# Shaping a minibinder against a bacterial ferredoxin domain

The target is a bacterial protein containing a 2Fe-2S ferredoxin-type domain.

Target sequence: MTQDNKCKVVFRKDGEKIQLDDIDTGKTLLEIANENDVQIDQACGGNGVCTTCMVKVKSGSENLNEMTEKEEMMGLDPEQPEVRLGCQCIVNGGCCDAEIAF

Its binding site combines a helical patch around M73 and M74, strand residues including M54, K56 and V83, and loop residues including V49, T51, G75 and the terminal F102. A 76-residue minibinder meets this surface with its second and third helices.

Starting binder: DSEVKYFRRKYEEFKKKVEKVKSKKKEFMEITVKLLKKPIDRLEKADDDKKEELAFMLEHMFSGNMKIAERLLKKQ

Backbone model:
């Protein structure tokens, strides 16, 4: 347990898997995707005022921050926690496996 | 109110486009349809300051998601 500032992110899109190791914690899924050339829709540019960066979290939701007020304002349901917005999900450690909707 | 009517009309237009989507992405678009309803309902009850914030959000939500729907329909 000595990798306290690193995480692993798996993106899935259109049946393809992209595994990113050794990622700095504290970044959003959108930031991680952009920095690693993983395509994800972001009509508002990550400002949290659209849903185009939607992801479906397959595993590792315990490694993400809680659903944000912005996510709830846009209609997301804390009781369906697998549907999140990539610009609002901060990865705090461990592994996160997310399907990119668009 | 005229803003609520505007966004409810865009909501129905968006739903009709989603109904035509045949790709595997239809499931995600249907989630988006469900998400849009809540902020529109909130817009109807909001005070002036909150209405401005919700309308800004709704414009972006519709603009971005309509483009996605059009892209998906064009491919099929």
């Amino acid at each position: 347990m000595t990798q306290d500032n690193k995480c692993k992110v798996v993106f899935r899109k259109d049946g393809e898997k992209i595994q990113l190791d050794d990622i700095d914690t504290g970044k959003t899924l959108l930031e991680i995707a952009n920095e690693n050339d993983v395509q994800i829709d972001q009509a508002c540019g990550g400002n949290g005022v659209c849903t185009t960066c939607m992801v479906k979290v397959k595993s590792g939701s315990e490694n993400l921050n809680e659903m944000t007020e912005k996510e709830e304002m846009m209609g997301l349901d804390p009781e369906q926690p697998e549907v999140r917005l990539g610009c609002q999900c901060i990865v705090n450690g461990g592994c996160c496996d997310a399907e990119i909707a668009f | 109110d005229s803003e609520v009517k505007y966004f409810r009309r865009k909501y129905e237009e968006f739903k009709k486009k989603v109904e035509k989507v045949k790709s595997k992405k239809k499931e995600f678009m249907e989630i988006t349809v469900k998400l849009l309803k809540k902020p529109i309902d909130r817009l109807e009850k909001a005070d002036d300051d909150k209405k401005e914030e919700l309308a800004f959000m709704l414009e972006h939500m519709f603009s971005g998601n309509m483009k996605i729907a059009e892209r998906l329909l064009k491919k099929q």

Every structure and binding effect here is computed, not measured. Each round makes substitutions in the parent, the best binder so far, and is judged against it.

## Round 1

Problem: What does N65F do in helix 3?

Solution: Predicted binding is weaker. Binder N65 hydrogen-bonds to target T51, whereas phenylalanine rests against T51 and T52 without that bond. Binder F56 and M57 also lose touch with target V49. A small polar side chain may suit these threonines better, and N65 stays.

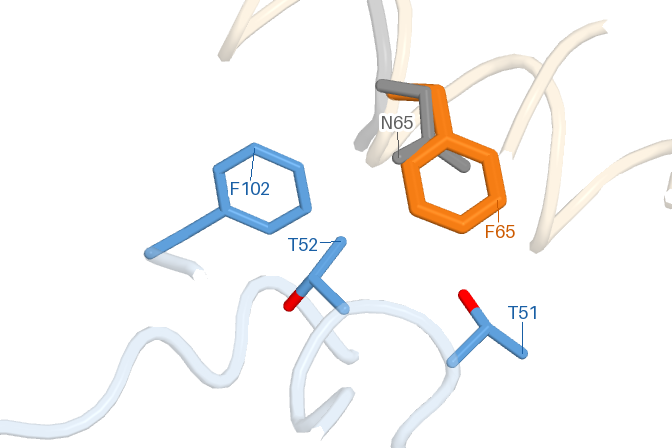
N65F beside target T51, T52 and F102, with the old side chain gray, the new one orange and target residues blue. Throughout, dashed lines are the polar contacts of just the one model drawn; the description keeps to bonds found in a majority of the models.

## Round 2

Problem: Can methionine stand in for phenylalanine in helix 2, with F28M?

Solution: F28M scores far below the parent and is dropped. The ring spans target K56, E99, A101 and F102. Methionine reaches target M54 but lets go of K56 and E99, suggesting that a broad, rigid ring covers this surface better than a flexible chain.

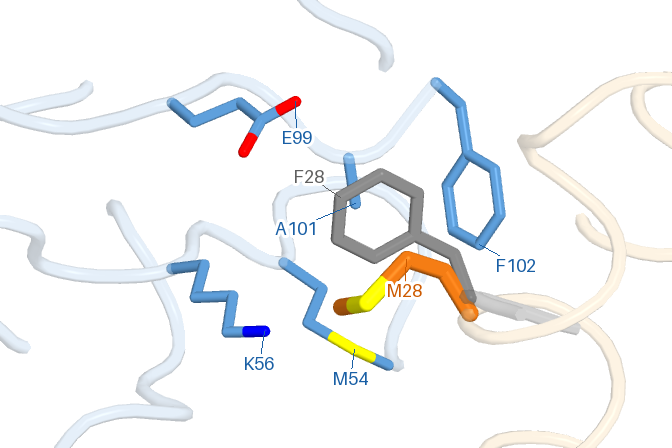
F28M with target M54, K56, E99, A101 and F102.

## Round 3

Problem: How do T32V, E53I and F62L fare together?

Solution: The modelled interface deteriorates sharply, so the parent stands. Binder position 53 loses target M73, and binder E27 loses its salt bridge to target K56. Position 32 only grazes the target with either residue, and 62 has no lasting contact. No single substitution can be blamed.

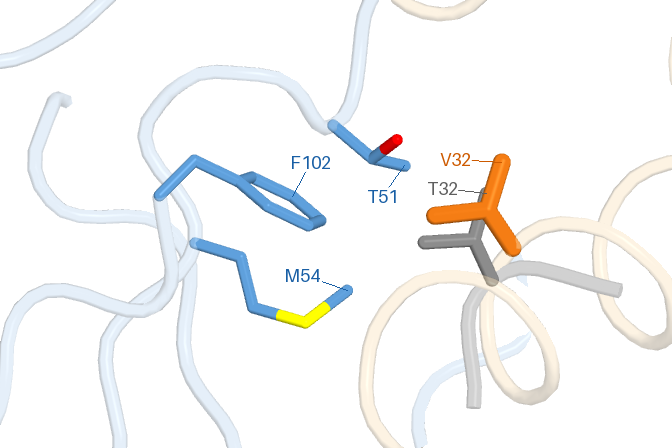
T32V with target T51, M54 and F102.

## Round 4

Problem: What comes of pairing K24P with M57I?

Solution: The pair is predicted to boost binding and becomes the parent. Binder position 24 makes no consistent contact before or after. Isoleucine at 57 keeps target M73 and M74 but gives up V49. Proline might steady the start of helix 2, but the contacts do not explain the gain.

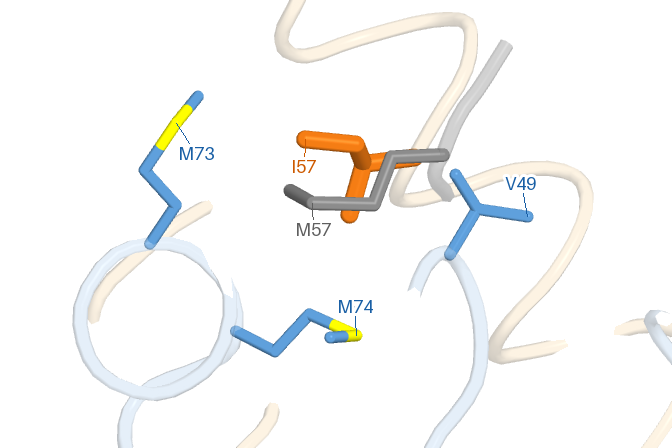
M57I with target V49, M73 and M74.

## Round 5

Problem: Does helix 3 accept F56W, I57V and I68H?

Solution: Predicted binding is much weaker, and all three are discarded. Binder W56 still lies against target V49, while the shorter V57 trades target M73 for V49. H68 keeps isoleucine's partners, target D41, T52 and F102, and adds a hydrogen bond to D41. Lost hydrophobic coverage may outweigh that bond.

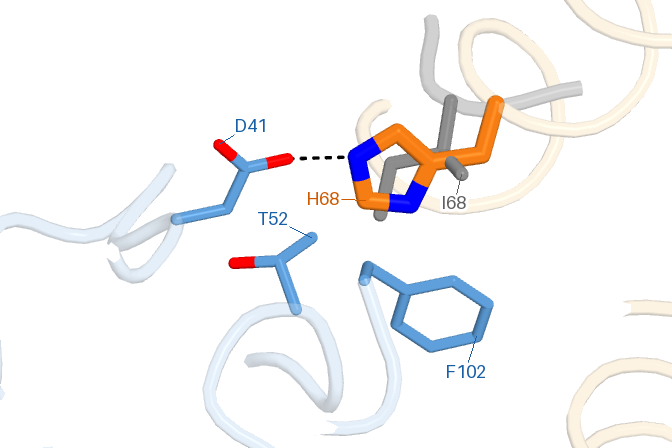
I68H with target D41, T52 and F102.

## Round 6

Problem: What happens when T32F, L35F and N65H add three rings?

Solution: The trio is expected to reduce affinity and is not kept. Binder F32 settles against target T51, F35 extends beyond target G75 and L76 to T51, M54 and V83, and H65 hydrogen-bonds to both the side chain and backbone of T51. Contacts multiply, but three rings may crowd that one threonine.

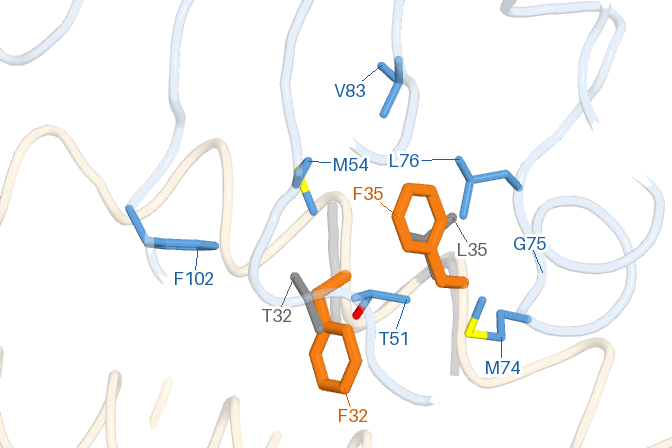
L35F and T32F with target T51, M54, G75, L76 and V83.

## Round 7

Problem: What does T32V do alone?

Solution: It scores level with the parent, which stays. Threonine and valine are similar in shape, and both merely brush target T51, M54 and F102. This suggests that round 3's loss involved E53I or F62L.

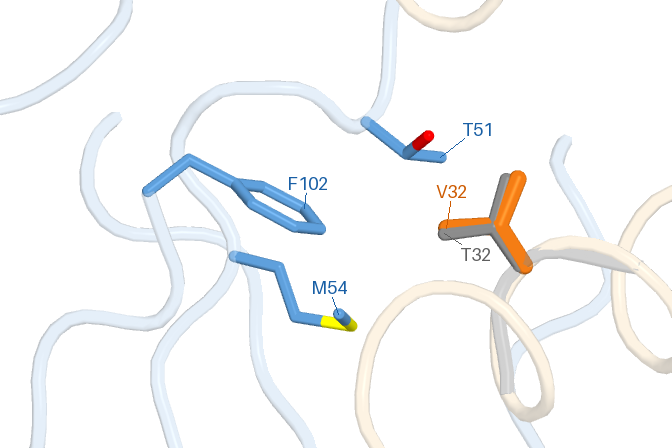
T32V with target T51, M54 and F102.

## Round 8

Problem: How does the binder respond to K38L and N65E?

Solution: The pair is predicted to diminish binding greatly and is set aside. Leucine at 38 nearly loses lysine's contact with target G75. Binder E65 keeps a hydrogen bond to target T51 and adds one to the T52 backbone. Removing a positive charge while adding a negative one may be costly against this acidic target.

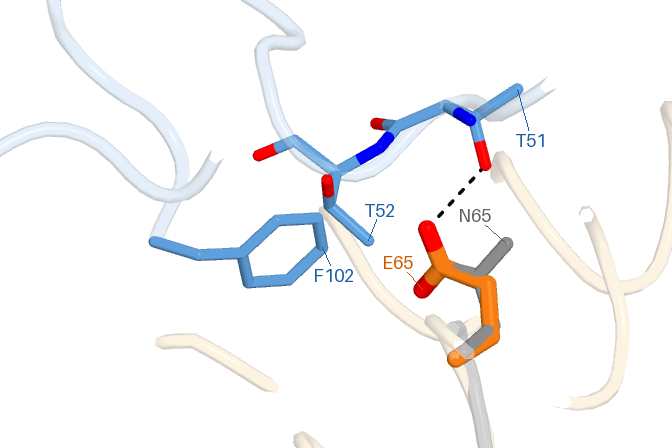
N65E with target T51, T52 and F102.

## Round 9

Problem: What is the effect of H60N in helix 3?

Solution: Predicted binding is stronger, and N60 is carried forward. Both histidine and asparagine lie against target V49. The smaller amide may fit more easily beside this loop, although the contacts show no reason for the gain.

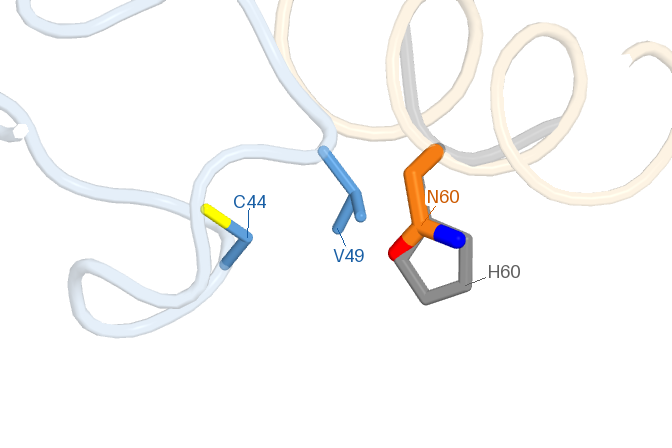
H60N with target C44 and V49.

## Round 10

Problem: Can helix 2 take a polar residue, with L35N?

Solution: Predicted binding is essentially unchanged, and the parent keeps its leucine. Asparagine holds on to target G75 but loses L76, so that hydrophobic contact appears dispensable.

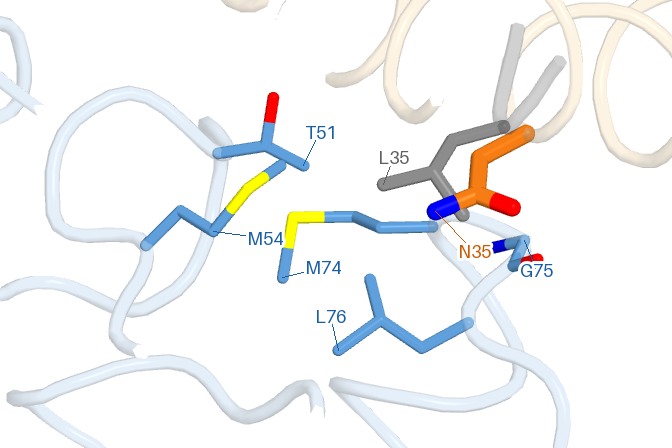
L35N with target T51, M54, G75 and L76.

## Round 11

Problem: What if L35N comes with P39T and K50E?

Solution: The modelled interface improves, making this the new parent. Binder N35 now hydrogen-bonds to the backbone of target G75. T39 replaces proline's contact with target M74 with hydrogen bonds to the M73 and G75 backbone. Binder R42 and L54 close onto target M73, which position 50 still only skims.

Since L35N alone was neutral, the gain seems to need at least one companion. Removing proline may let the helix present its polar groups to the target backbone.

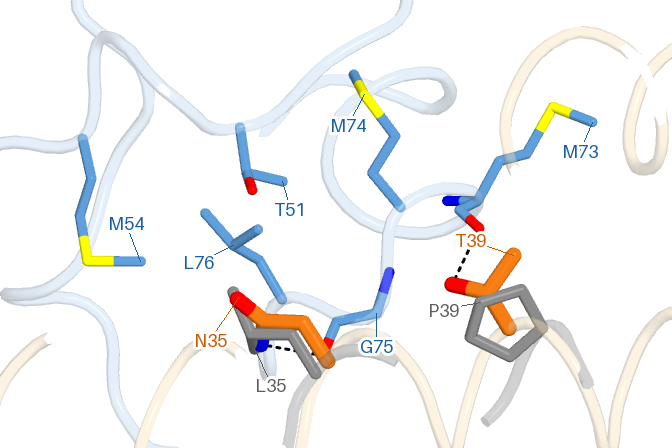
L35N and P39T with target M73, M74, G75 and L76.

## Round 12

Problem: How do T32V, E53F and L54Y perform?

Solution: They score below the parent and are left behind. Binder V32 now meets target F102, and both new rings touch target M73, as their predecessors did. Binder R42 leaves M73 for the backbone of target E72, and binder F28 loses target M54. The added bulk may shift the binder.

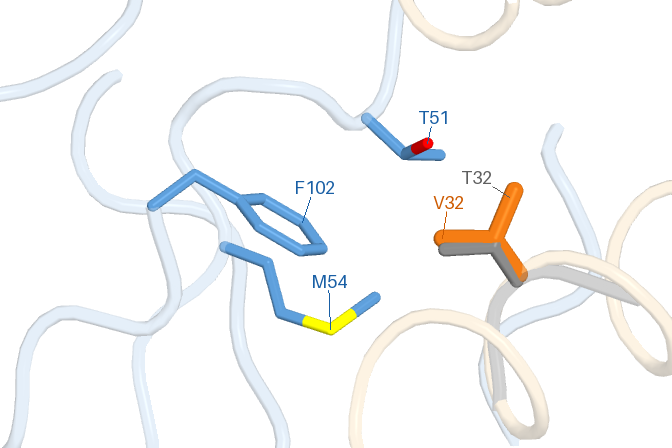
T32V with target T51, M54 and F102.

## Round 13

Problem: What follows from I31V, R42V and N65D?

Solution: The set is expected to reduce affinity, so the parent remains. The shorter binder V31 keeps target M54 but misses V83, and V42 loses target M73. Binder D65 still bonds to target T51, but binder N35 and T39 lose their bonds to target G75. These scattered losses plausibly add up.

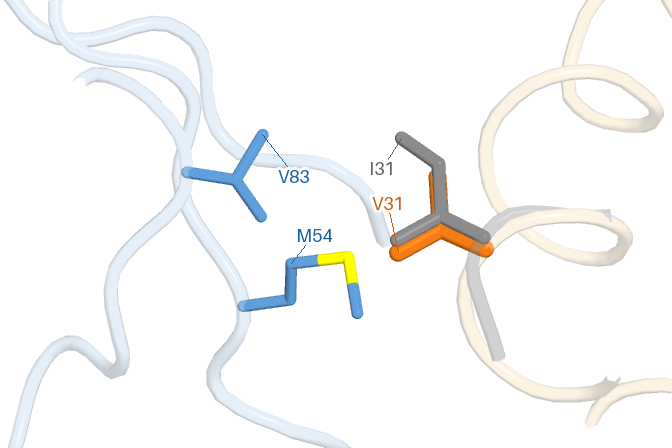
I31V with target M54 and V83.

## Round 14

Problem: Where do M29F, I31L and L54H take the design?

Solution: Predicted binding is far weaker, and none is adopted. Binder F29 retains target F102, and L31 retains target M54 and V83. However, binder H54 and R42 both lose target M73, and binder T39 loses its bond to target G75. Uncovering M73 is a possible cause, though no substitution is isolated.

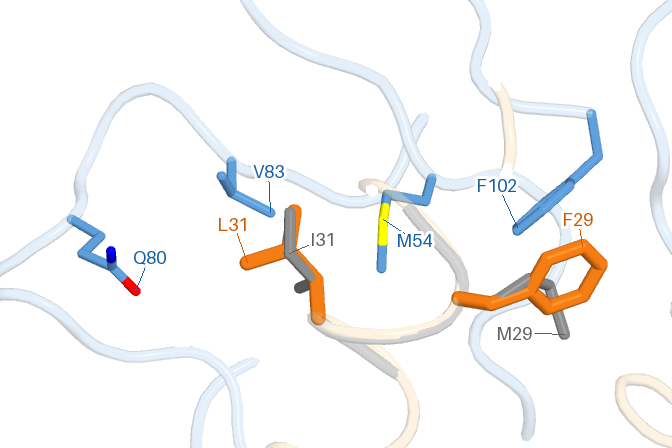
I31L and M29F with target M54, V83 and F102.

## Round 15

Problem: What results from combining I31V with N35K?

Solution: The modelled interface deteriorates markedly, and the pair is rejected. Binder V31 again misses target V83. The long K35 bonds to the backbone of target M73 instead of G75, apparently displacing binder T39's bond to M73. The salt bridge from binder E27 to target K56 also disappears.

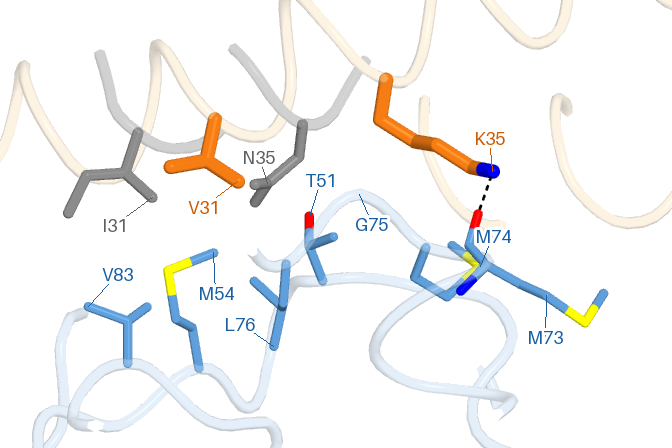
N35K and I31V with target M54, M73, G75 and V83.

## Round 16

Problem: What do the two leucines of M29L and I57L change?

Solution: Predicted binding holds steady, and the parent is retained. Binder L29 touches target F102 as methionine did. L57 covers target V49, M73 and M74, just as isoleucine does in this parent. Both positions seem to tolerate a similarly sized hydrophobic residue.

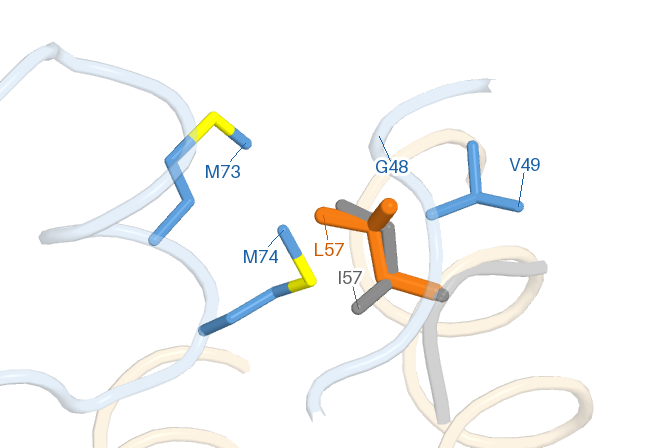
I57L with target V49, M73 and M74.

## Round 17

Problem: Does the hydroxyl added by F56Y matter?

Solution: The variant scores about the same, so binder F56 stays. Either ring sits against target V49, and the hydroxyl finds no partner on the target.

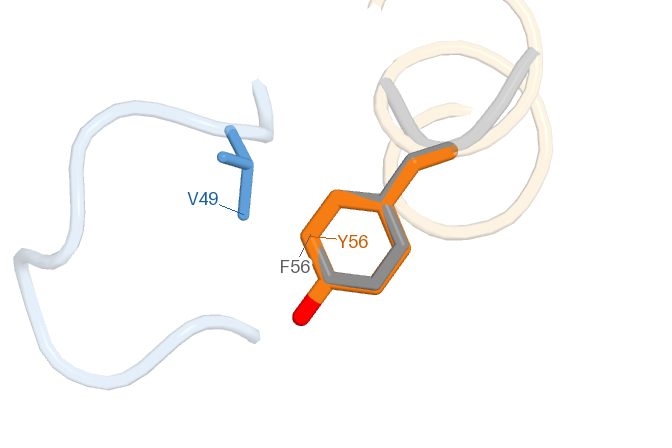
F56Y with target V49.

## The resulting binder

The best design comes from round 11 and carries K24P, L35N, P39T, K50E, M57I and H60N. Its predicted binding is far stronger than the starting binder's, and its interface is modelled with confidence.

Final binder: DSEVKYFRRKYEEFKKKVEKVKSPKKEFMEITVKNLKKTIDRLEKADDDEKEELAFILENMFSGNMKIAERLLKKQ

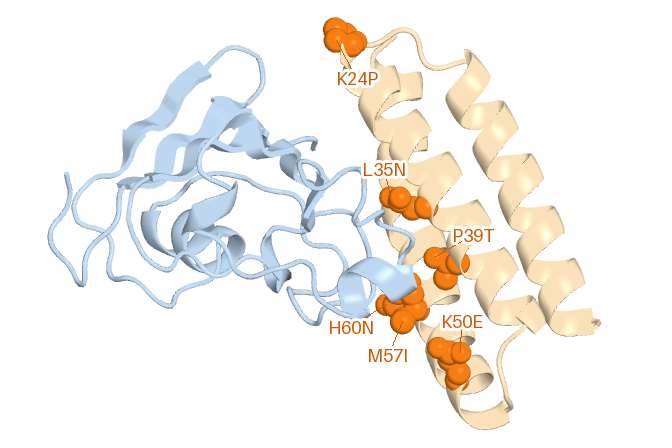
The whole final complex, with the target pale blue, the binder pale orange and side chains that differ from the start as orange spheres.

## What this target wants

On helix 2, the predictions favor an aromatic F28 across the target's strands and terminal F102, with I31 reaching target M54 and V83. They also favor short polar residues, N35 and T39, bonding to the target backbone at M73 and G75.

On helix 3, they favor isoleucine or leucine at 57 against target M73 and M74, with binder L54 and R42 also covering M73. Target V49 suits phenylalanine or tyrosine at 56 and asparagine at 60. Binder N65 bonds to target T51, and every design replacing it scores lower. Binder I68 lies against target T52 and F102, while binder K25, E27 and R71 form salt bridges with target D14, K56 and D41, respectively.

The predictions argue against methionine at 28 and phenylalanine at 65. Less certainly, since these changes came in groups, they discourage shortening I31, putting lysine at 35, uncovering target M73 and crowding target T51 with rings. Extra contacts alone do not guarantee stronger predicted binding.